Side-chain substitutions in a minibinder against an actinomycete FMN-binding protein

A protein surface that mixes aromatic rings with basic side chains poses a double problem for a binder, which must cover the rings while replacing the water it strips from nearby charged and polar groups. The site examined here, on a pyridoxamine 5'-phosphate oxidase-related FMN-binding protein from Actinomycetes, was of this kind. All structures and binding outcomes described below were computed, and none was measured.

Target sequence: MSESPTSPVESTTASAEGLKHGELSGKADDPVIWLATVSQAGQPSIRPVWFVLHEGKLVTFSTPKAWKVRHVQANPAVSVTFHTDRAAKSVLVVTGRAEVTLEGTPPSAIPAYWKKYETEMNHYGYTPERFDELYPVRITITPDKSWGW

Starting 63-residue minibinder: MKISDEEFDSLVSYVAQELGVDEKEFKEKVSNPKNRKLLLKRHEEGGPPEELWGNVVEEILKN

Backbone model:
């Protein structure tokens, strides 16, 4: 078993973002993130969503009128966590800002997204075109801070 | 697996909110026993992420 070469660059610094990209890359194959959004009234809500890592950011797609879209449009502050075991031996929490893109950025524009979920896509009867029609809204989460163990 | 009326109402609200469909309209649609079965069948397969629900919700809304 070989060890990956150590990167000479910490991908995050205290002065820039506070997020270590290597920690995110280890979660790339996780099936969901747990995405917390805040309503206009200040109420947090959380749900699991599919996601892909794309250019150092977390990307998920949504239907146009989902509550999480309205939440992000009103308040871009988000928090994300990942599945862990019963004893919480592996925890990663990421906070950051989310941005909604309404047009021109369908799921099929990121081929890695389809590839990641292809088994589920096929099982539930999606095609790339059909999924693009149902979930055309891109939510891009730019990490700011992370912590965990 | 049995689901209580309270659990069903919670599921309906979750699905409506996360798929962005009108909750009152969706509740009316799932009061139809055929649509209730469609929703419950999808629920029994597991997996809560909204991406797993798009096709069945659209079917329910169309009747």
């Amino acid at each position: 078993m070989s060890e990956s070469p150590t990167s000479p660059v910490e991908s995050t610094t205290a002065s820039a973002e506070g997020l270590k990209h290597g920690e995110l890359s280890g979660k790339a194959d996780d099936p969901v993130i747990w995405l917390a959004t805040v309503s206009q009234a200040g109420q947090p809500s959380i749900r699991p969503v599919w996601f892909v890592l794309h250019e150092g950011k977390l990307v998920t797609f949504s239907t146009p009128k989902a509550w999480k879209v309205r939440h992000v449009q009103a308040n871009p502050a988000v928090s994300v966590t990942f599945h862990t075991d019963r004893a919480a031996k592996s925890v990663l929490v990421v906070t950051g800002r989310a941005e909604v893109t309404l047009e021109g950025t369908p799921p099929s524009a990121i081929p890695a997204y389809w590839k990641k979920y292809e088994t589920e896509m096929n099982h539930y009867g999606y095609t790339p075109e059909r999924f693009d029609e149902l979930y055309p809204v891109r939510i891009t989460i730019t990490p700011d801070k992370s912590w965990g163990w | 697996m049995k689901i209580s009326d309270e659990e069903f109402d919670s599921l309906v609200s979750y699905v409506a909110q996360e798929l962005g469909v009108d909750e009152k309209e969706f509740k009316e649609k799932v009061s139809n026993p055929k649509n209730r079965k469609l929703l419950l069948k999808r629920h029994e397969e597991g997996g809560p992420p909204e991406e797993l629900w798009g096709n069945v919700v659209e079917e329910i809304l169309k009747n």

In the starting model, Gln17, Glu18 and Leu19 of binder helix 1 met target Arg47, Thr63, Trp67 and Lys68. Binder helix 4 and the loop before it lay along a largely aromatic surface that included target Trp50, Tyr124, Tyr126, Phe131 and Tyr135. Each variant carried one substitution made on the running best, which was initially the starting design.

The binder with E50W was predicted to match the running best. In helix 4, binder Glu50 had formed a salt bridge with target Lys68 and rested against target Tyr135. Tryptophan gave up those contacts, kept the backbone hydrogen bond to Tyr135 and lay against target Arg47, while nearby binder residues gained contacts with target Val49 and Tyr126. The gains may have offset the lost charge pair, and the substitution was not kept.

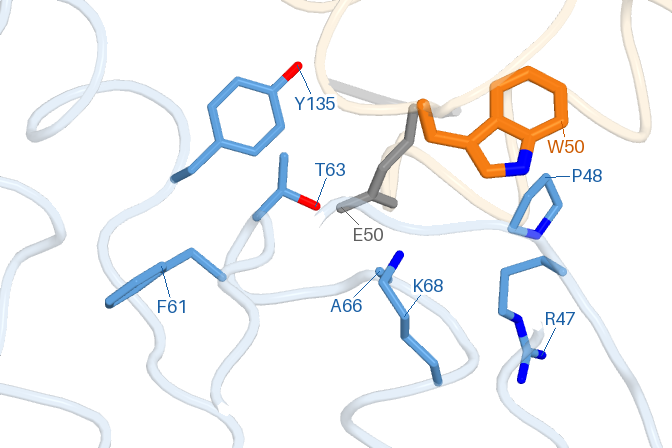
Binder substitution E50W, with the old side chain in gray, the new one in orange and target residues, including Arg47, Lys68 and Tyr135, in blue. These views use one predicted model apiece and draw its polar contacts as dashes; only those that persist from model to model count as bonds in the text.

R42Y was modelled as probably indistinguishable from the running best. Binder Arg42, in helix 3, leaned on target Tyr124, and tyrosine did the same. An aromatic ring apparently offered this partner no more than the long arginine side chain had, and arginine stayed.

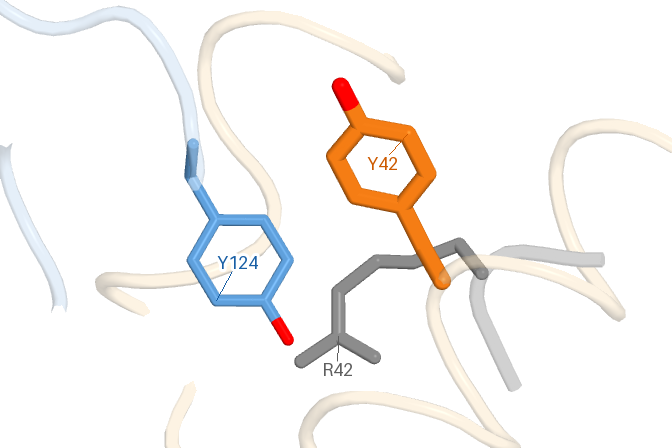
Binder substitution R42Y beside target Tyr124.

The next variant, E18I, was computed to be destabilizing for binding. Binder Glu18 in helix 1 had lain against target Arg47, formed salt bridges with it and with target Lys68, and made a backbone hydrogen bond to that lysine. Isoleucine only grazed target Thr63, Ala66 and Lys68. Removing a carboxylate from between basic side chains was the likely cost, and the variant was dropped.

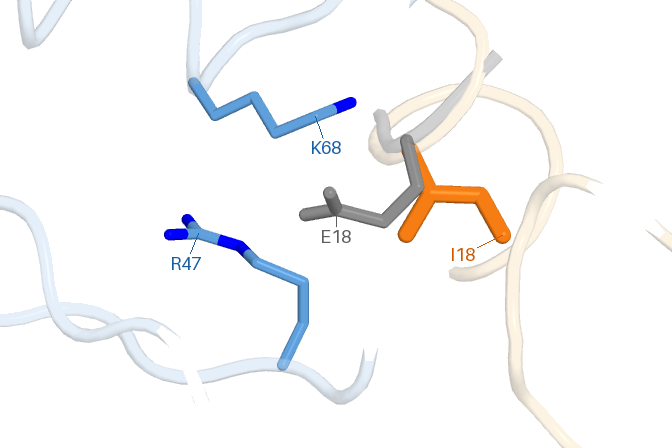
Binder substitution E18I with target Arg47 and Lys68.

The predicted verdict on R42K was unchanged binding. Lysine preserved both the positive charge of binder Arg42 and its contact with target Tyr124, as might be expected of a conservative exchange. The starting design remained the running best.

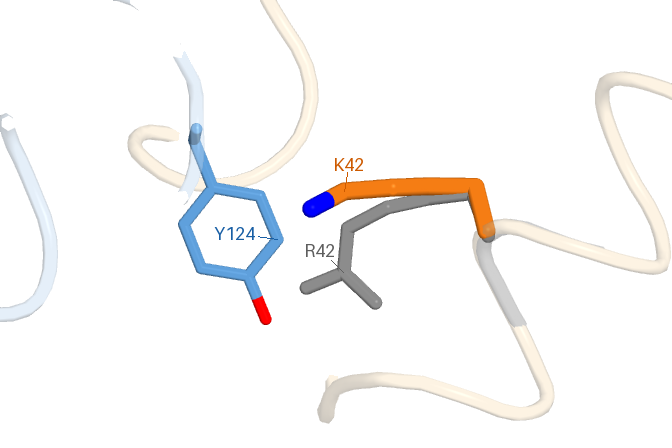
Binder substitution R42K beside target Tyr124.

Versus the running best, P49Q was predicted to bind better. Binder Pro49, in the loop before helix 4, had sat against target Val32, Pro48 and Trp50, and glutamine touched the same residues. The new contact arose next door, where binder Glu50 gained a hydrogen bond to the backbone of target Thr63. Proline restricts the main chain, so its removal may have let the start of the helix settle more favorably. P49Q was carried forward.

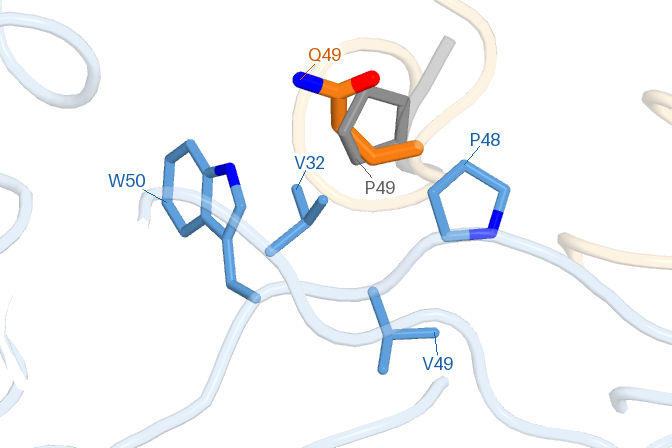
Binder substitution P49Q with target Val32, Pro48, Val49 and Trp50.

The computed outcome of R42Q was a gain in binding. Glutamine only brushed target Tyr124, against which arginine had rested. Elsewhere, binder Glu50 gained a hydrogen bond to target Ser62, and binder Gln49 lost its contact with target Trp50. These shifts did not clearly explain the gain, nor did loss of positive charge alone, since uncharged tyrosine had brought no benefit in the starting design. R42Q joined P49Q in the running best.

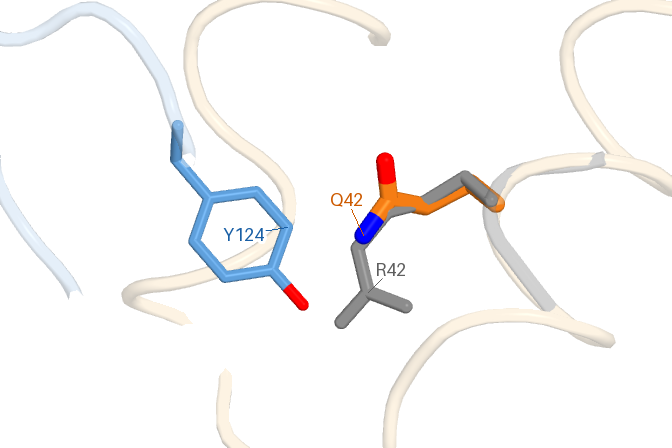
Binder substitution R42Q beside target Tyr124.

The binder with E58Q was predicted to perform on a par with the running best. Binder Glu58 in helix 4 had formed a salt bridge with target Arg130, whereas glutamine lay against target Leu134, and binder Gln49 picked up contacts with target Val32 and Trp50. Either the salt bridge contributed little or the new packing made up for it. Glutamate was retained.

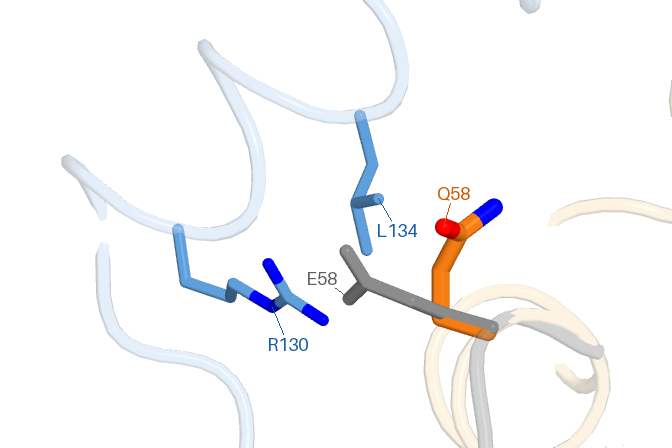
Binder substitution E58Q with target Arg130 and Leu134.

N55Q was modelled as probably looser than the running best. Binder Asn55 in helix 4 had hydrogen-bonded to the backbone of target Tyr124 and to target Arg130 while resting on target Tyr126. Glutamine kept the tyrosine contacts but lost the bond to Arg130. Backbone hydrogen bonds from binder Gly54 to target Tyr126 and from binder Glu18 to target Lys68 also disappeared, although contacts with target Trp50 and Thr63 were gained. The extra methylene probably made the amide too long for this polar network, and asparagine stayed.

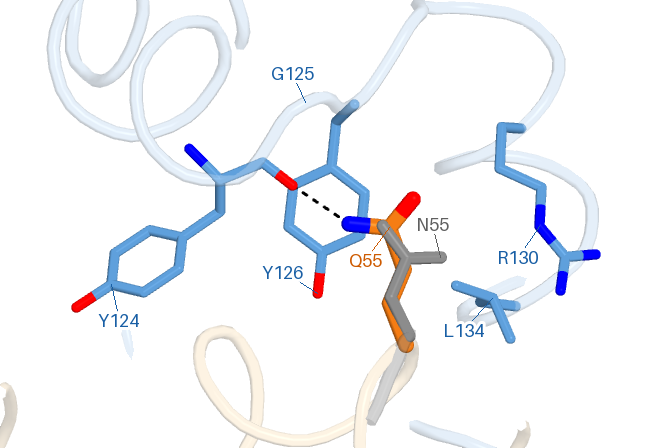
Binder substitution N55Q with target Tyr124, Gly125, Tyr126 and Arg130.

The E50S variant was computed to be stabilizing for binding. By this stage binder Glu50 had contacts with target Ser62, Thr63, Lys68 and Tyr135. Serine made a hydrogen bond to Lys68 in place of the salt bridge and otherwise kept only the backbone bond to Tyr135, while binder Glu51 gained its own backbone bond to that tyrosine. A small hydroxyl-bearing residue may have let helix 4 seat better while still engaging the lysine. E50S was carried forward with P49Q and R42Q.

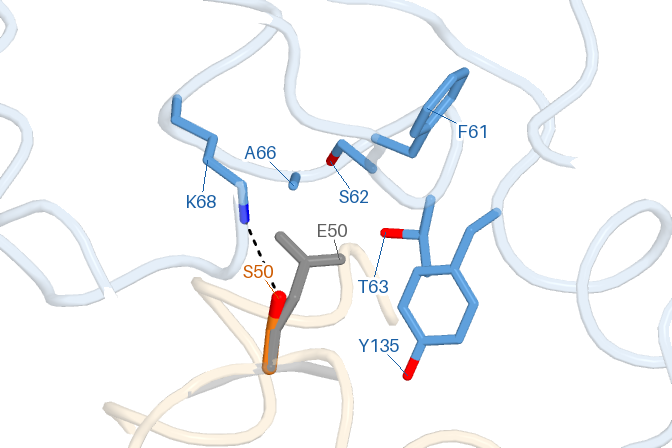
Binder substitution E50S with target Ser62, Thr63, Lys68 and Tyr135.

For S50V, the predicted verdict was greatly reduced binding. Valine kept the backbone hydrogen bond to target Tyr135 but had no hydroxyl for target Lys68, and packing shifted around binder Leu19 and Gln49. Tryptophan had earlier given up the lysine without penalty, so that loss was probably only part of the explanation. Valine lacked tryptophan's contact with target Arg47, and its branching close to the backbone may have suited the start of the helix poorly. Serine was retained.

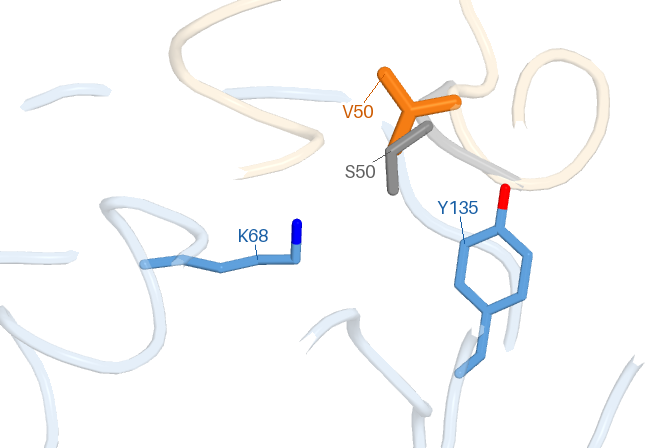
Binder substitution S50V with target Lys68 and Tyr135.

Compared with the running best, W53V was expected to bind worse. Both residues at this helix 4 position made only glancing contact with target Tyr126 and Tyr135. With valine, however, binder Pro48 lost its contact with target Pro48, binder Ser50 its bond to target Lys68, and binder Glu51 its backbone bond to target Tyr135. The large indole may therefore have supported the binder's own structure and held its neighbors in place. The substitution was discarded.

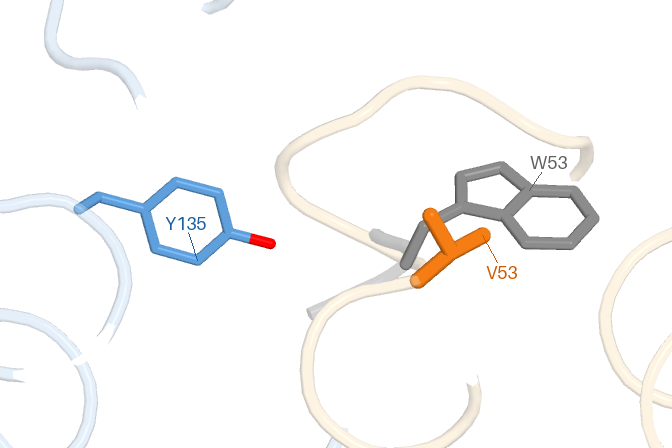
Binder substitution W53V near target Tyr135.

The modelled outcome of E18R was a large loss of binding. No reliable placement was obtained for this variant, so the arginine's contacts could not be compared with the salt bridges of binder Glu18. Repulsion from target Arg47 and Lys68 was a plausible cause, though an inference from charge alone. Glutamate stayed.

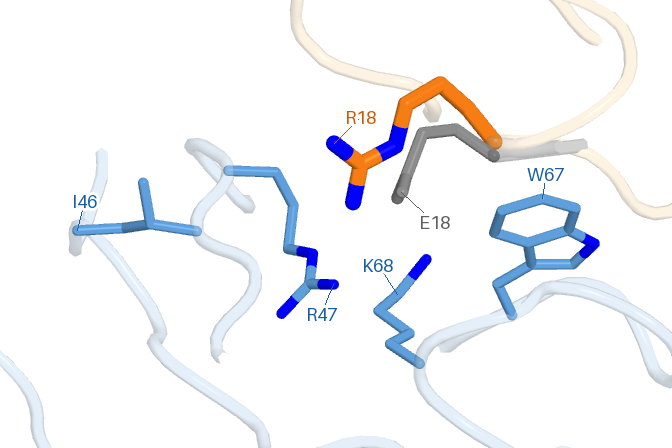
Binder substitution E18R with target Ile46, Arg47, Trp67 and Lys68.

The binder with L19V was predicted to underperform the running best by a wide margin. Binder Leu19 in helix 1 made a backbone hydrogen bond to target Thr63, which valine preserved. Binder Glu18, however, lost its backbone bond to target Lys68, and binder Gln49 came away from target Pro48. The direct contact did not explain so large an effect, but valine is shorter and less favorable in helices and may have disturbed the seating of helix 1. Leucine was retained.

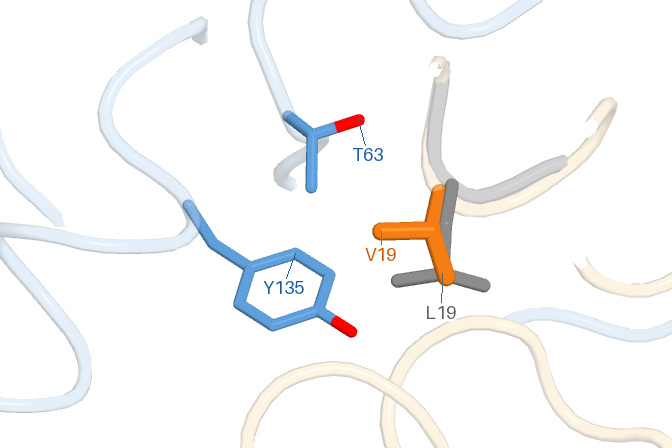
Binder substitution L19V with target Thr63 and Tyr135.

E51F was modelled as probably far looser than the running best. Binder Glu51 in helix 4 had nestled against target Val49, Trp50 and Phe131, hydrogen-bonded to the backbone of that tryptophan, and bonded through its own backbone to target Tyr126 and Tyr135. Phenylalanine lay instead against target Val32 and Pro48 in a shifted pose that also rearranged the hydrogen bonds of helix 1. Despite its aromatic lining, this spot seemed to need a slender side chain with a hydrogen-bond acceptor at its tip. The variant was dropped.

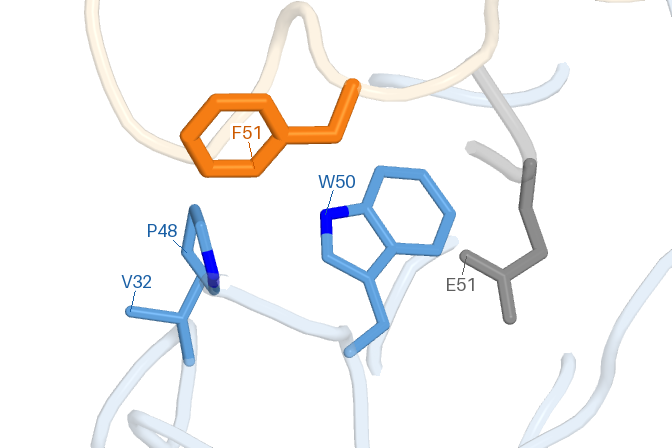
Binder substitution E51F, with the old binder laid onto the new pose, beside target Val32, Pro48 and Trp50.

The E18L variant was computed to be strongly destabilizing for binding. Leucine still lay against target Arg47 but lost the salt bridges of binder Glu18 and its backbone bond to target Lys68. Binder Ser50 and Glu51 also lost hydrogen bonds, to target Lys68 and Tyr135 respectively. Nonpolar contact, even with added packing by binder Leu19 and Gln49, apparently could not replace the charge pairing, and leucine was not adopted.

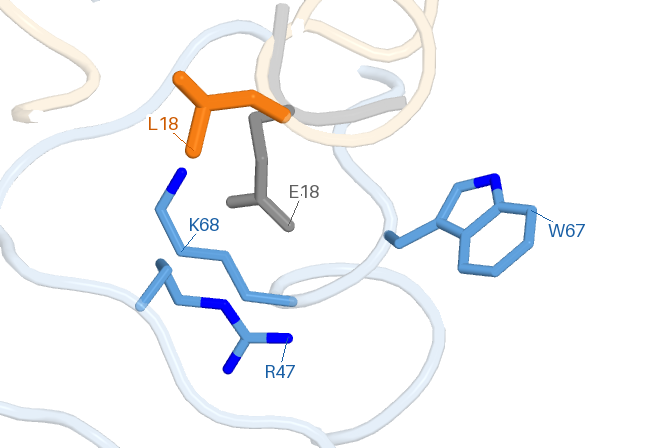
Binder substitution E18L with target Arg47, Trp67 and Lys68.

The predicted verdict on E18W was sharply reduced binding. The indole only skimmed target Thr63, Ala66 and Lys68, and the salt bridges of binder Glu18 were gone, although binder Gln49 gained contacts with target Val32 and Trp50. Together with the isoleucine, arginine and leucine results, this pointed to the negative charge as the important feature of the position. The running best was unchanged.

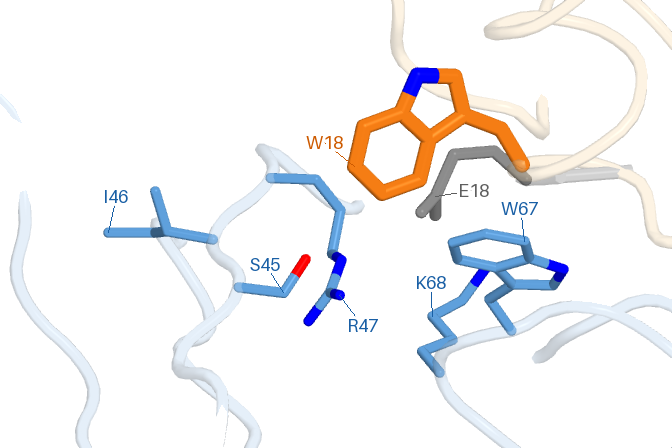
Binder substitution E18W with target Ser45, Ile46, Arg47, Trp67 and Lys68.

Versus the running best, P48K was predicted to bind about equally well. Binder Pro48, in the loop before helix 4, had rested against target Pro48. Lysine scarcely reached that residue, while binder Gln49 regained contact with target Trp50. The contact between the prolines thus appeared modest or replaceable, and the substitution was not kept.

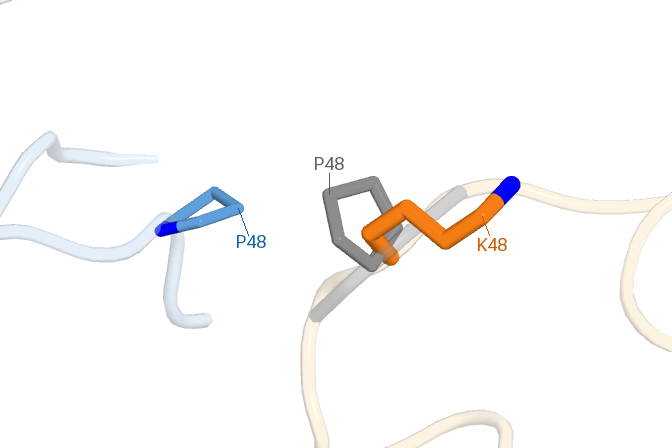
Binder substitution P48K beside target Pro48.

The best design overall combined R42Q, P49Q and E50S. It was predicted to bind far better than the starting design, and its interface was modelled with confidence.

Final sequence: MKISDEEFDSLVSYVAQELGVDEKEFKEKVSNPKNRKLLLKQHEEGGPQSELWGNVVEEILKN

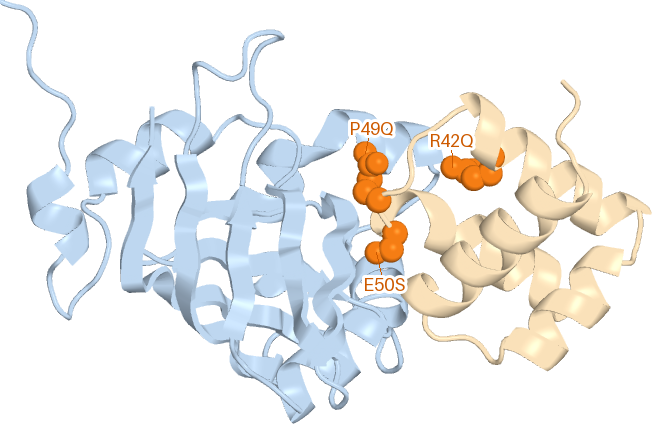
The final complex, with the target in pale blue, the binder in pale orange and the side chains that differ from the start as orange spheres.

Taken together, the predictions favored a binder anchored through helices 1 and 4. In helix 1, they favored glutamate at position 18, facing target Arg47 and Lys68, with leucine beside it at 19. In helix 4, they favored a small hydroxyl-bearing residue at 50 to engage target Lys68, glutamate at 51 to reach the backbone of target Trp50, and the short amide of asparagine at 55 to link target Tyr124 and Arg130. Bulky binder Trp53 was also preferred, probably as structural support. Glutamine was favored at binder positions 42 and 49 for less evident reasons, while positions 48 and 58 each tolerated the one substitution tried. Binder Gln17, Leu52 and Gly54 contacted the target but were not varied. The predictions argued against removing or reversing the charge at binder position 18, placing phenylalanine at 51, lengthening the amide at 55, and introducing valine at 19, 50 or 53.